# Mutating a nanobody against a Pseudonocardia excisionase family protein

Target, an excisionase family DNA binding protein from Pseudonocardia (possibly a single domain): MSGVPDRLLNSSELAELLHVNVKTVQRWVRAGRIRPTMTTPGGQYRFSLDDVREQLGQPRRRPDAD

Starting nanobody (VHH): QVQLVESGGGLVRPGGSLRLSCAASGSLSSSIIMGWYRQAPGKQRELVARILGGLIIDYADSVKGRFTISRDNAKNAVYLQMNSLKPEDTAVYYCNAVDIDYPSEQYWGQGTQVTVSS

A model of the two together, with the target as the first chain:
């Protein structure tokens, strides 16, 4: 069963699921509200839904922040 | 700026079902996480379920498989379908909203009583 991909969504797919504008997703990333699961070499964001759920459900830890 | 109004609470026998509704008024941004919390007498408030748009974020372990959160974008409403109710589900249930863009601003409803008793 080759070719079954991990469910990584781009910003537009995530925005559609969340019922928000894609620019809202981009703003959340820039403001540090949500981190992408990965960023492609071309700078495009990719999101795992499990990762997004974990980020929204738990406080963020910042080991380098004062 | 956001006002939350819960409804649907009441008295039900063990094994029964209730559906809670929460309507939000005022200006809602699309960045709103909505959810349900509950507080039993003498206990701290605990999370029940949260949703953002079409994405269910989490459920408390004690309600998984029995409760279902859902959201109606057209009506700015969130619902909690509670099945297989147990006496330990007895609590005041509160609707909550928090904007991802302004996370220090949370909104709470006044609460609706759910009582599960013979």
């Amino acid at each position: 069963m080759s070719g079954v991909p991990d469910r990584l969504l781009n910003s537009s797919e995530l925005a559609e699921l969340l019922h928000v504008n894609v620019k809202t997703v981009q703003r959340w990333v820039r403001a540090g509200r949500i981190r992408p699961t990965m960023t492609t070499p071309g700078g495009q964001y990719r999101f795992s839904l499990d990762d997004v759920r974990e980020q929204l459900g738990q406080p963020r830890r910042r080991p380098d922040a004062d | 700026q956001v006002q939350l109004v819960e409804s649907g609470g009441g008295l039900v026998r063990p094994g029964g079902s209730l559906r809670l509704s929460c309507a939000a008024s005022g200006s809602l941004s699309s960045s709103i996480i909505m959810g349900w919390y509950r507080q039993a007498p003498g206990k701290q408030r605990e999370l029940v379920a949260r949703i953002l748009g079409g994405l269910i974020i989490d459920y408390a372990d004690s309600v998984k498989g029995r409760f279902t959160i859902s959201r109606d974008n057209a009506k700015n409403a969130v619902y909690l379908q509670m099945n297989s109710l147990k006496p330990e589900d007895t609590a005041v249930y509160y609707c909550n909203a928090v904007d991802i863009d302004y996370p220090s601003e949370q909104y709470w409803g006044q609460g609706t009583q759910v009582t599960v008793s013979s």

The site was largely helical and combined the target's hydrophobic L17, L18, W28 and L56 with its basic R27, R33 and R53. The binder's CDR2 lay against the leucines, while CDR1 and CDR3 met at W28. Residues are numbered sequentially along each chain, without an antibody numbering scheme.

All structures and binding changes were computational predictions, and none was checked by measurement. Each round mutated the reference, meaning the best design so far, and was compared with it. All mutations were in the binder.

## Round 1: G54N and D101L

The binder's G54 made a backbone hydrogen bond with the target's L17, and D101 formed a salt bridge with R27 and hydrogen bonds to W28 and R33. The variant ranked worse and was dropped. It could not be placed reliably on the target. Leucine cannot pair with arginine as aspartate does, and asparagine may have crowded the backbone contact.

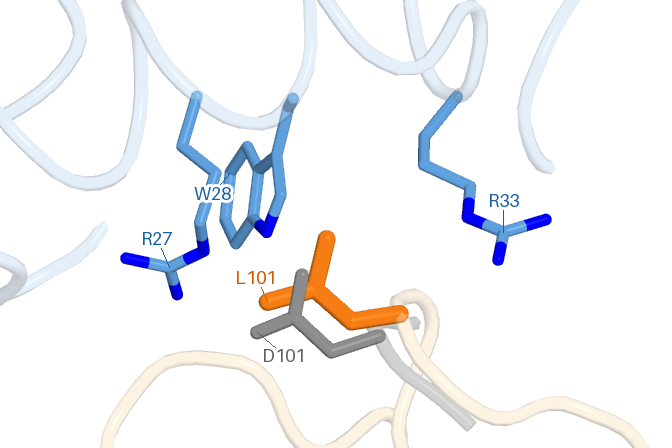
D101L overlaid on the reference pose near R27, W28 and R33, with the old side chain gray, the new one orange and target residues blue. Dashes in these pictures mark polar contacts in a single prediction; only those that persist from model to model count as bonds in the text.

## Round 2: S31G and I56L

S31 lay against the target's W28 and hydrogen-bonded to it, while I56 bonded through its backbone to R53. The score was essentially unchanged, and the reference was kept. G31 only grazed V20 and W28, and L56 of the binder retained the backbone bond. Some packing was lost elsewhere, but neither original side chain appeared essential.

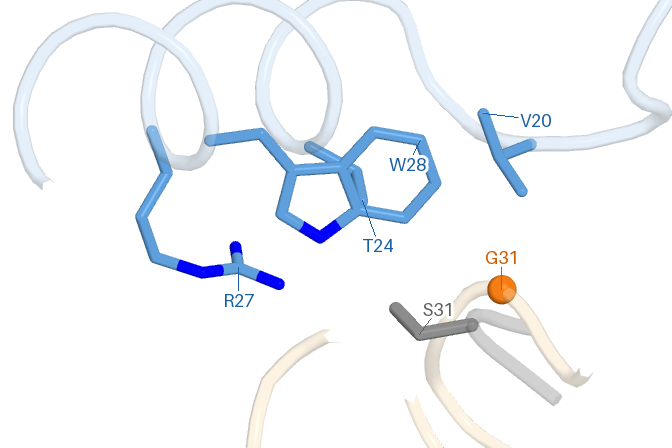
S31G beside the target's V20, T24, R27 and W28.

## Round 3: V98D and I100F

V98 had no persistent target contact. I100 packed against the target's W28 and R33, with a backbone bond to R33. The pair was expected to enhance affinity and became the reference. F100 kept those contacts and also reached I34 and L56, whereas D98 found no steady partner. The ring probably filled this hydrophobic patch better, outweighing lost contacts such as the bond from S31 to W28, although its effect was not isolated.

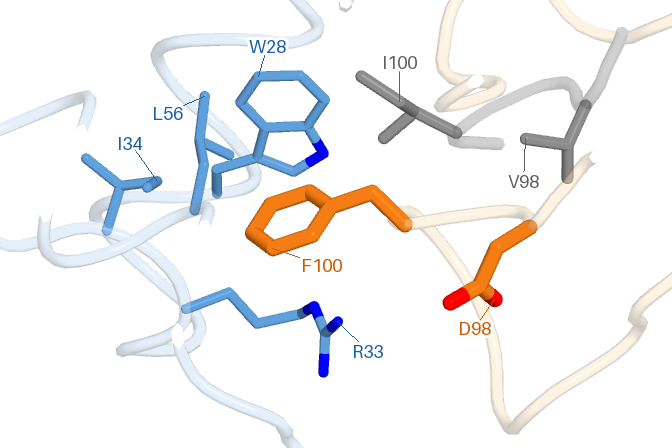
I100F and V98D with the target's W28, R33, I34 and L56.

## Round 4: S31V and S104D

S31 rested on the target's W28, and S104 brushed R61. The predicted effect was negative. V31 still packed against W28 and D104 gained a salt bridge with R61, so the contacts did not explain the decline.

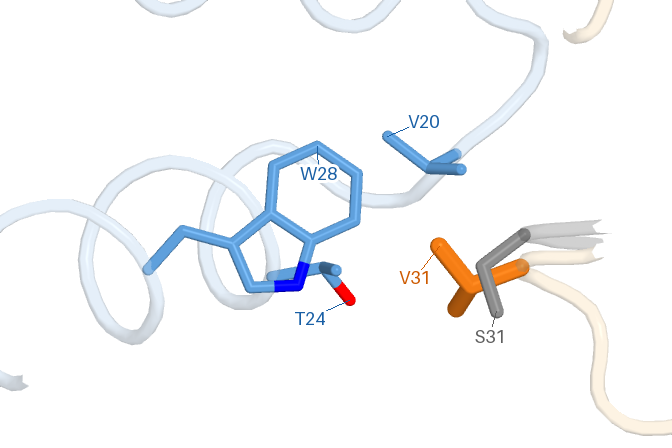
S31V near the target's V20, T24 and W28.

## Round 5: L52Y and L55E

The binder's L52 contacted the target's L18 and L56, while L55 lay against L17, L18 and R53. This variant was far inferior by the score, and no dependable binding pose emerged. Glutamate may have been costly to bury among leucines despite the nearby arginine, and tyrosine may have been too bulky.

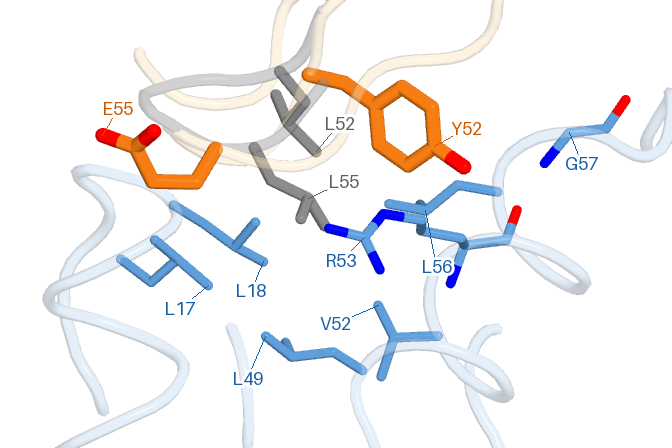
L55E and L52Y overlaid on the reference pose near the target's L17, L18, R53 and L56.

## Round 6: G54V and D101Q

G54 held its backbone bond to the target's L17, and D101 engaged R27 and W28. Replacing both was expected to reduce affinity sharply. The binder's placement became uncertain. Glutamine can hydrogen-bond but lacks the charge for a salt bridge, and branched valine may have distorted the CDR2 turn.

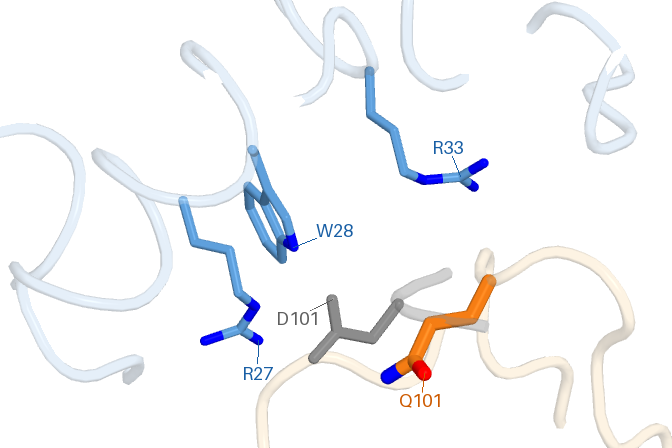
D101Q overlaid on the reference pose beside the target's R27, W28 and R33.

## Round 7: I32T and R50I

I32 had no regular partner, while R50 touched the target's G57 and hydrogen-bonded to its backbone. The variant ranked better, and both mutations were carried forward. T32 also lacked steady contacts, but I50 packed against the target's R60, as the binder's I33 and L47 now did too. Removing a positive charge plausibly let R60 approach and rest its aliphatic stem on these hydrophobic side chains, though I32T may have contributed.

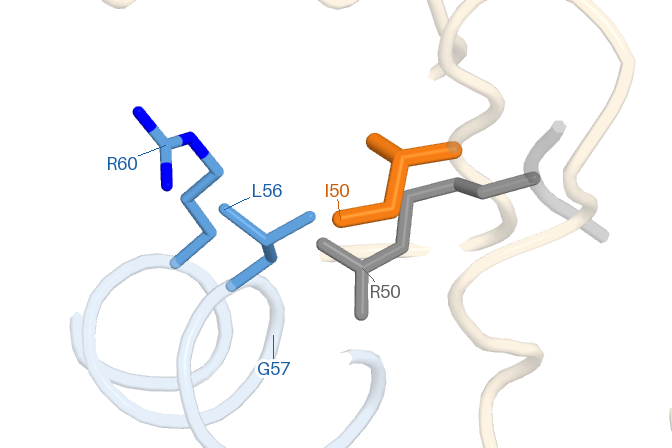
R50I with the target's L56, G57 and R60.

## Round 8: L52Y and G54Y

L52 lay against the target's L18, and G54 bonded to the L17 backbone. The predicted effect was strongly negative. No reliable complex was obtained, perhaps because two large rings could not fit where CDR2 ran close to the helix.

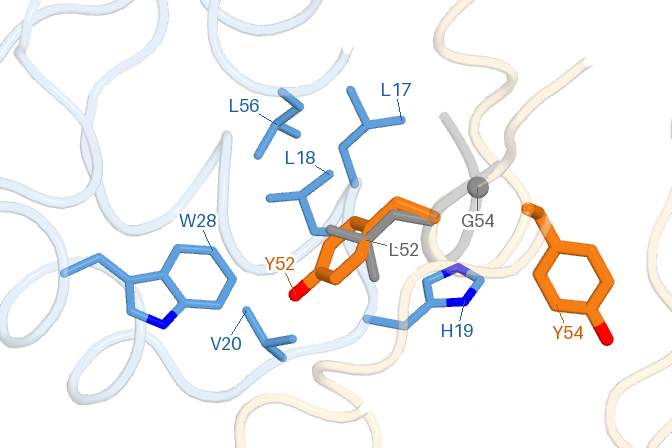
L52Y and G54Y overlaid on the reference pose near the target's L17, L18, H19 and V20.

## Round 9: G53N, D101E and P103R

G53 skimmed the target's L17, L18 and H19, D101 engaged R27 and W28, and P103 lightly touched R33. The triple mutant ranked far worse. N53 gained a hydrogen bond to the H19 backbone, but E101 only grazed R27 and R103 had no stable partner. The pose shifted, and the packing around R60 disappeared. Keeping the negative charge at 101 was apparently insufficient in this combination.

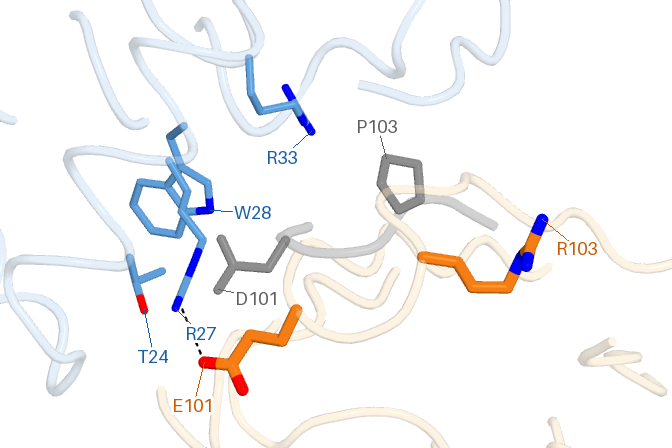
D101E and P103R with the target's T24, R27, W28 and R33.

## Round 10: I33W and G53L

I33 supported the target's R60, and G53 lay lightly against L17, L18 and H19. A large reduction in affinity was expected, and the variant had no well-defined pose. Both mutations added considerable volume, which may have kept the surfaces apart.

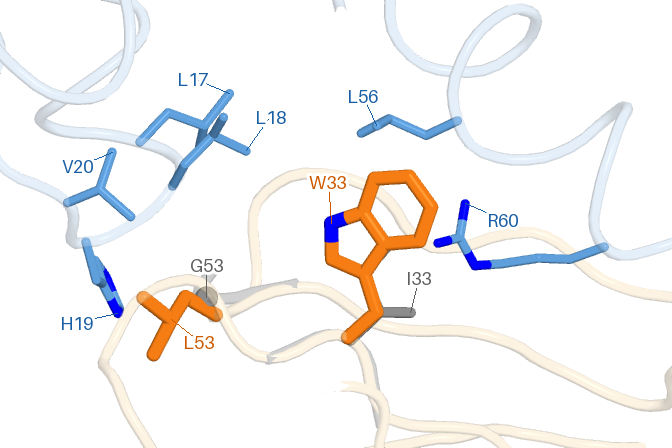
I33W and G53L overlaid on the reference pose near the target's L18, H19, L56 and R60.

## Round 11: S30D, I56L and F100W

S30 brushed the target's L18, H19 and V20, I56 bonded to R53, and F100 contacted W28, R33, I34 and L56. By the score, the variant was much inferior. Its position on the target was unresolved. Since I56L had been tolerated in round 2, the oversized tryptophan or the new charge at 30 seemed the likelier cause.

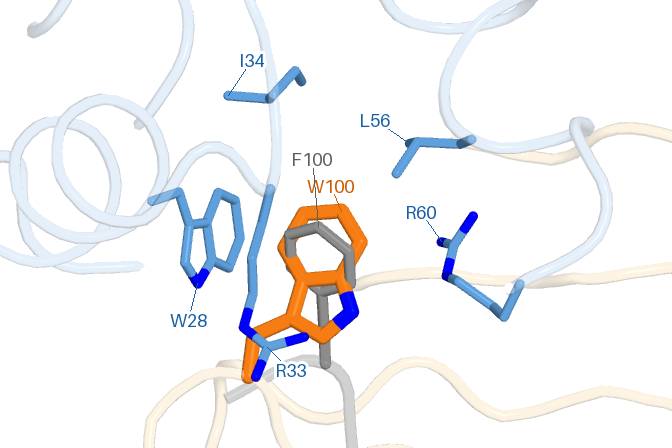
F100W with the target's W28, R33, I34, L56 and R60.

## Round 12: S30G and F100Y

S30 made only glancing contacts, while F100 occupied the patch beside the target's W28. The variant ranked worse. G30 behaved much like serine. Y100 gained a hydrogen bond to the R33 backbone but no longer packed against that residue, and the binder's I33 lost R60. The hydroxyl may have displaced the ring, although S30G could also have mattered.

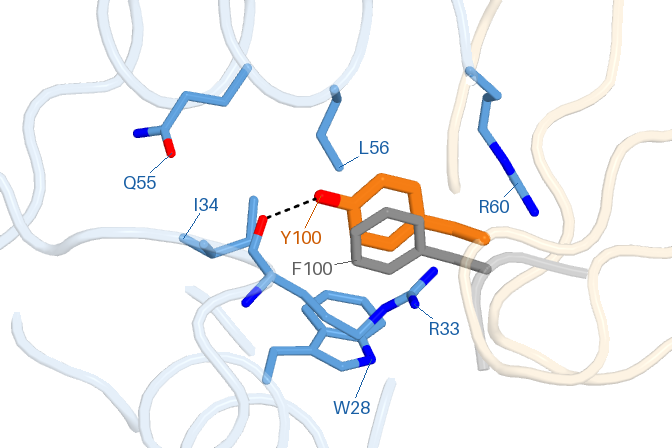
F100Y among the target's W28, R33, I34, Q55 and L56.

## Round 13: I33F and D58T

I33 packed against the target's R60, and D58 formed a salt bridge with R61. These changes were expected to reduce affinity greatly. F33 contacted L56 instead, T58 had no lasting partner, and the binder's L47 and I50 both lost R60. Losing the hold on both arginines probably accounted for the decline.

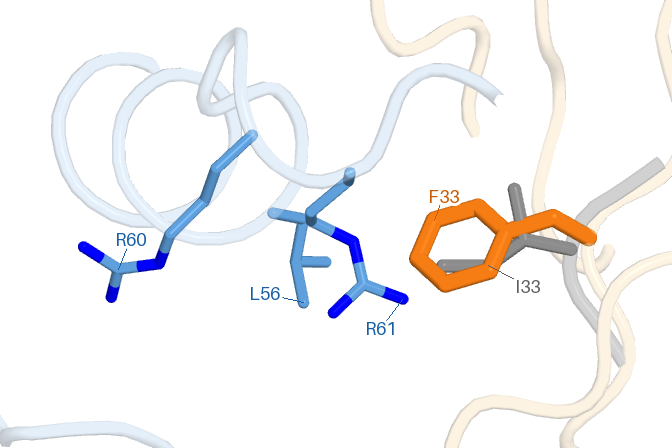
I33F near the target's L56, R60 and R61.

## Round 14: D98L and F100L

In the current reference, D98 formed a salt bridge with the target's R60, while F100 spanned W28, R33, I34 and L56. The predicted effect was large and negative. L98 merely packed against R60, and L100 no longer packed against R33 or I34. The bond from G54 to L17 also disappeared. Leucine may have underfilled the patch, with the lost charge a possible further cost.

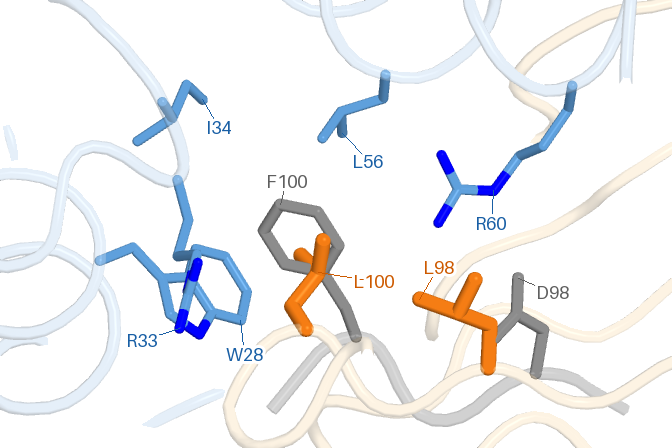
F100L and D98L with the target's W28, R33, I34, L56 and R60.

## Round 15: I57Y and F100M

I57 lay against the target's R53 and L56, and F100 covered the patch between W28 and L56. The pair ranked far worse and yielded no trustworthy pose. Flexible methionine may have replaced the flat ring poorly, or tyrosine may have crowded the helix.

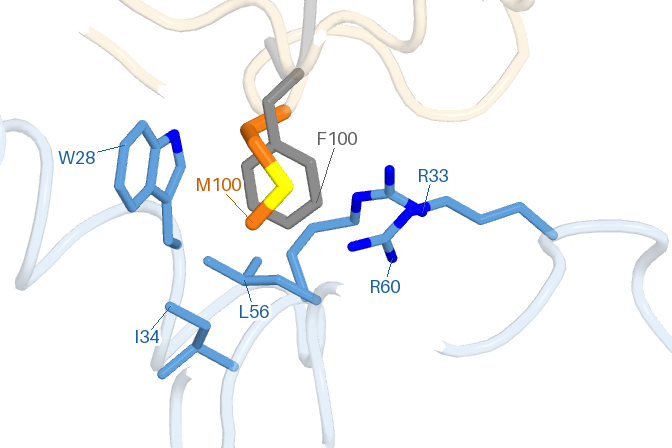
F100M beside the target's W28, R33, I34, L56 and R60.

## Round 16: D98V and F100I

These mutations restored the starting residues, replacing the salt bridge partner of the target's R60 and the ring beside W28. The result was far inferior by the score. V98 hardly reached R60, and I100 retained packing against W28, R33 and L56 but lost I34. This supported the gain in round 3 without separating its two mutations.

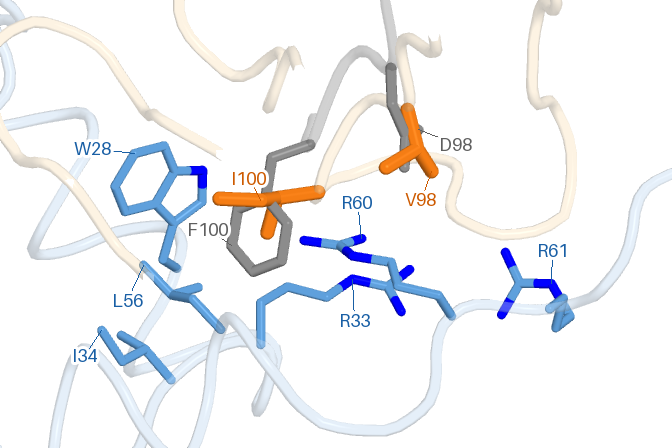
F100I and D98V with the target's W28, R33, I34, L56 and R60.

## Round 17: L52V and G53Q

L52 packed against the target's L18, and G53 skirted L17, L18 and H19. Affinity was expected to fall substantially. The binder adopted a different pose, with V52 grazing V20 and W28, and Q53 grazing H19 and V20. Valine may have been too short to hold L18, or glutamine too large for the space beside it.

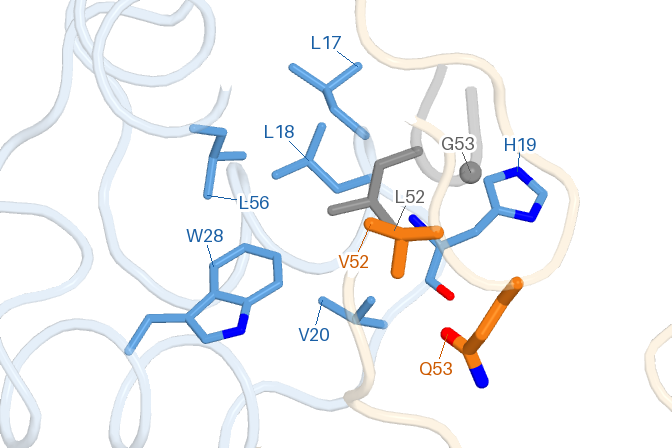
L52V and G53Q near the target's L18, H19, V20 and W28.

## Round 18: L52Q, G53Y and D98E

L52 contacted the target's L18, G53 lay close by, and D98 paired with R60. The variant ranked much worse, with no credible placement. A polar group against L18 and a ring in place of glycine seemed likelier causes than the charge-preserving D98E.

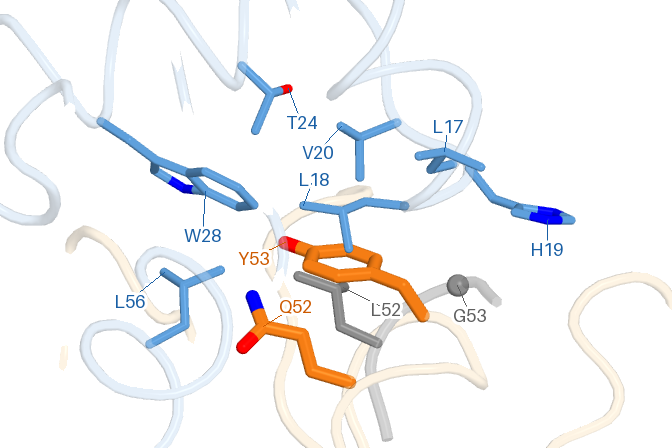
L52Q and G53Y overlaid on the reference pose near the target's L17, L18, H19 and V20.

## Round 19: I57L, D98S and Q106N

I57 packed against the target's R53 and L56, D98 paired with R60, and Q106 had no steady contact. The variant was superior by the score and became the reference. L57 kept only L56, S98 lightly touched R60, and N106 remained unpartnered. Elsewhere, the binder's I50 gained G57 and W108 gained P63, while L47 lost R60. A small rearrangement may have helped, but the contacts gave no clear cause. The salt bridge at 98 was dispensable in this combination.

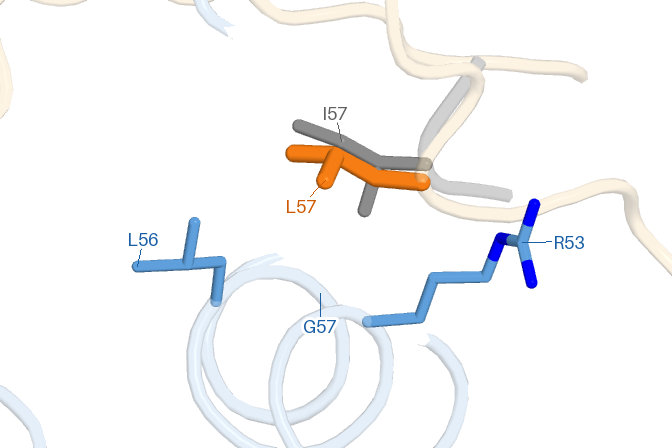
I57L with the target's R53, L56 and G57.

## Final design

The best design came from round 19: QVQLVESGGGLVRPGGSLRLSCAASGSLSSSTIMGWYRQAPGKQRELVAIILGGLILDYADSVKGRFTISRDNAKNAVYLQMNSLKPEDTAVYYCNASDFDYPSENYWGQGTQVTVSS

It carried I32T, R50I, I57L, V98S, I100F and Q106N relative to the start and ranked far better, with a confidently modelled interface. Its framework also took part: Y37 hydrogen-bonded to the target's R60 backbone, Q44 bonded to R62, L47 packed against R61, and Y37 and W108 packed against P63.

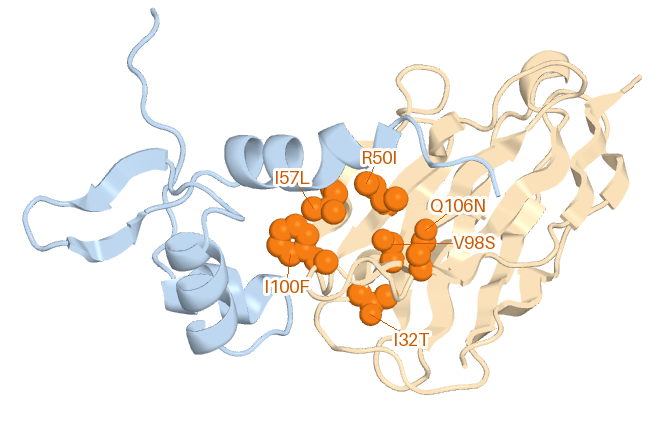
The final complex, with the target pale blue, the binder pale orange and side chains that differ from the start as orange spheres.

## What the predictions favored at this site

Because mutations were made in groups, preferences at single positions remained inferences. The predictions favored phenylalanine at binder position 100 against the target's W28, R33, I34 and L56, with aspartate at 101 engaging R27 and W28. In CDR2, they favored leucines at 52, 55 and 57 against the target's leucines, and glycines at 53 and 54, where the backbone ran close to L17. The target's R60 was best accommodated by isoleucines at 33 and 50, while aspartate at 58 paired with R61. Position 98 did not require a charge.

The changes to avoid were those that recurred in poorly ranked variants: any side chain at 53 or 54, aromatic bulk at 33 or 52, and replacement of D101 or F100. Polar residues at 52 and 55 and arginine at 50 also appeared unfavorable. An added salt bridge or hydrogen bond did not by itself signal improvement, and the predictions favored preserving the close hydrophobic fit.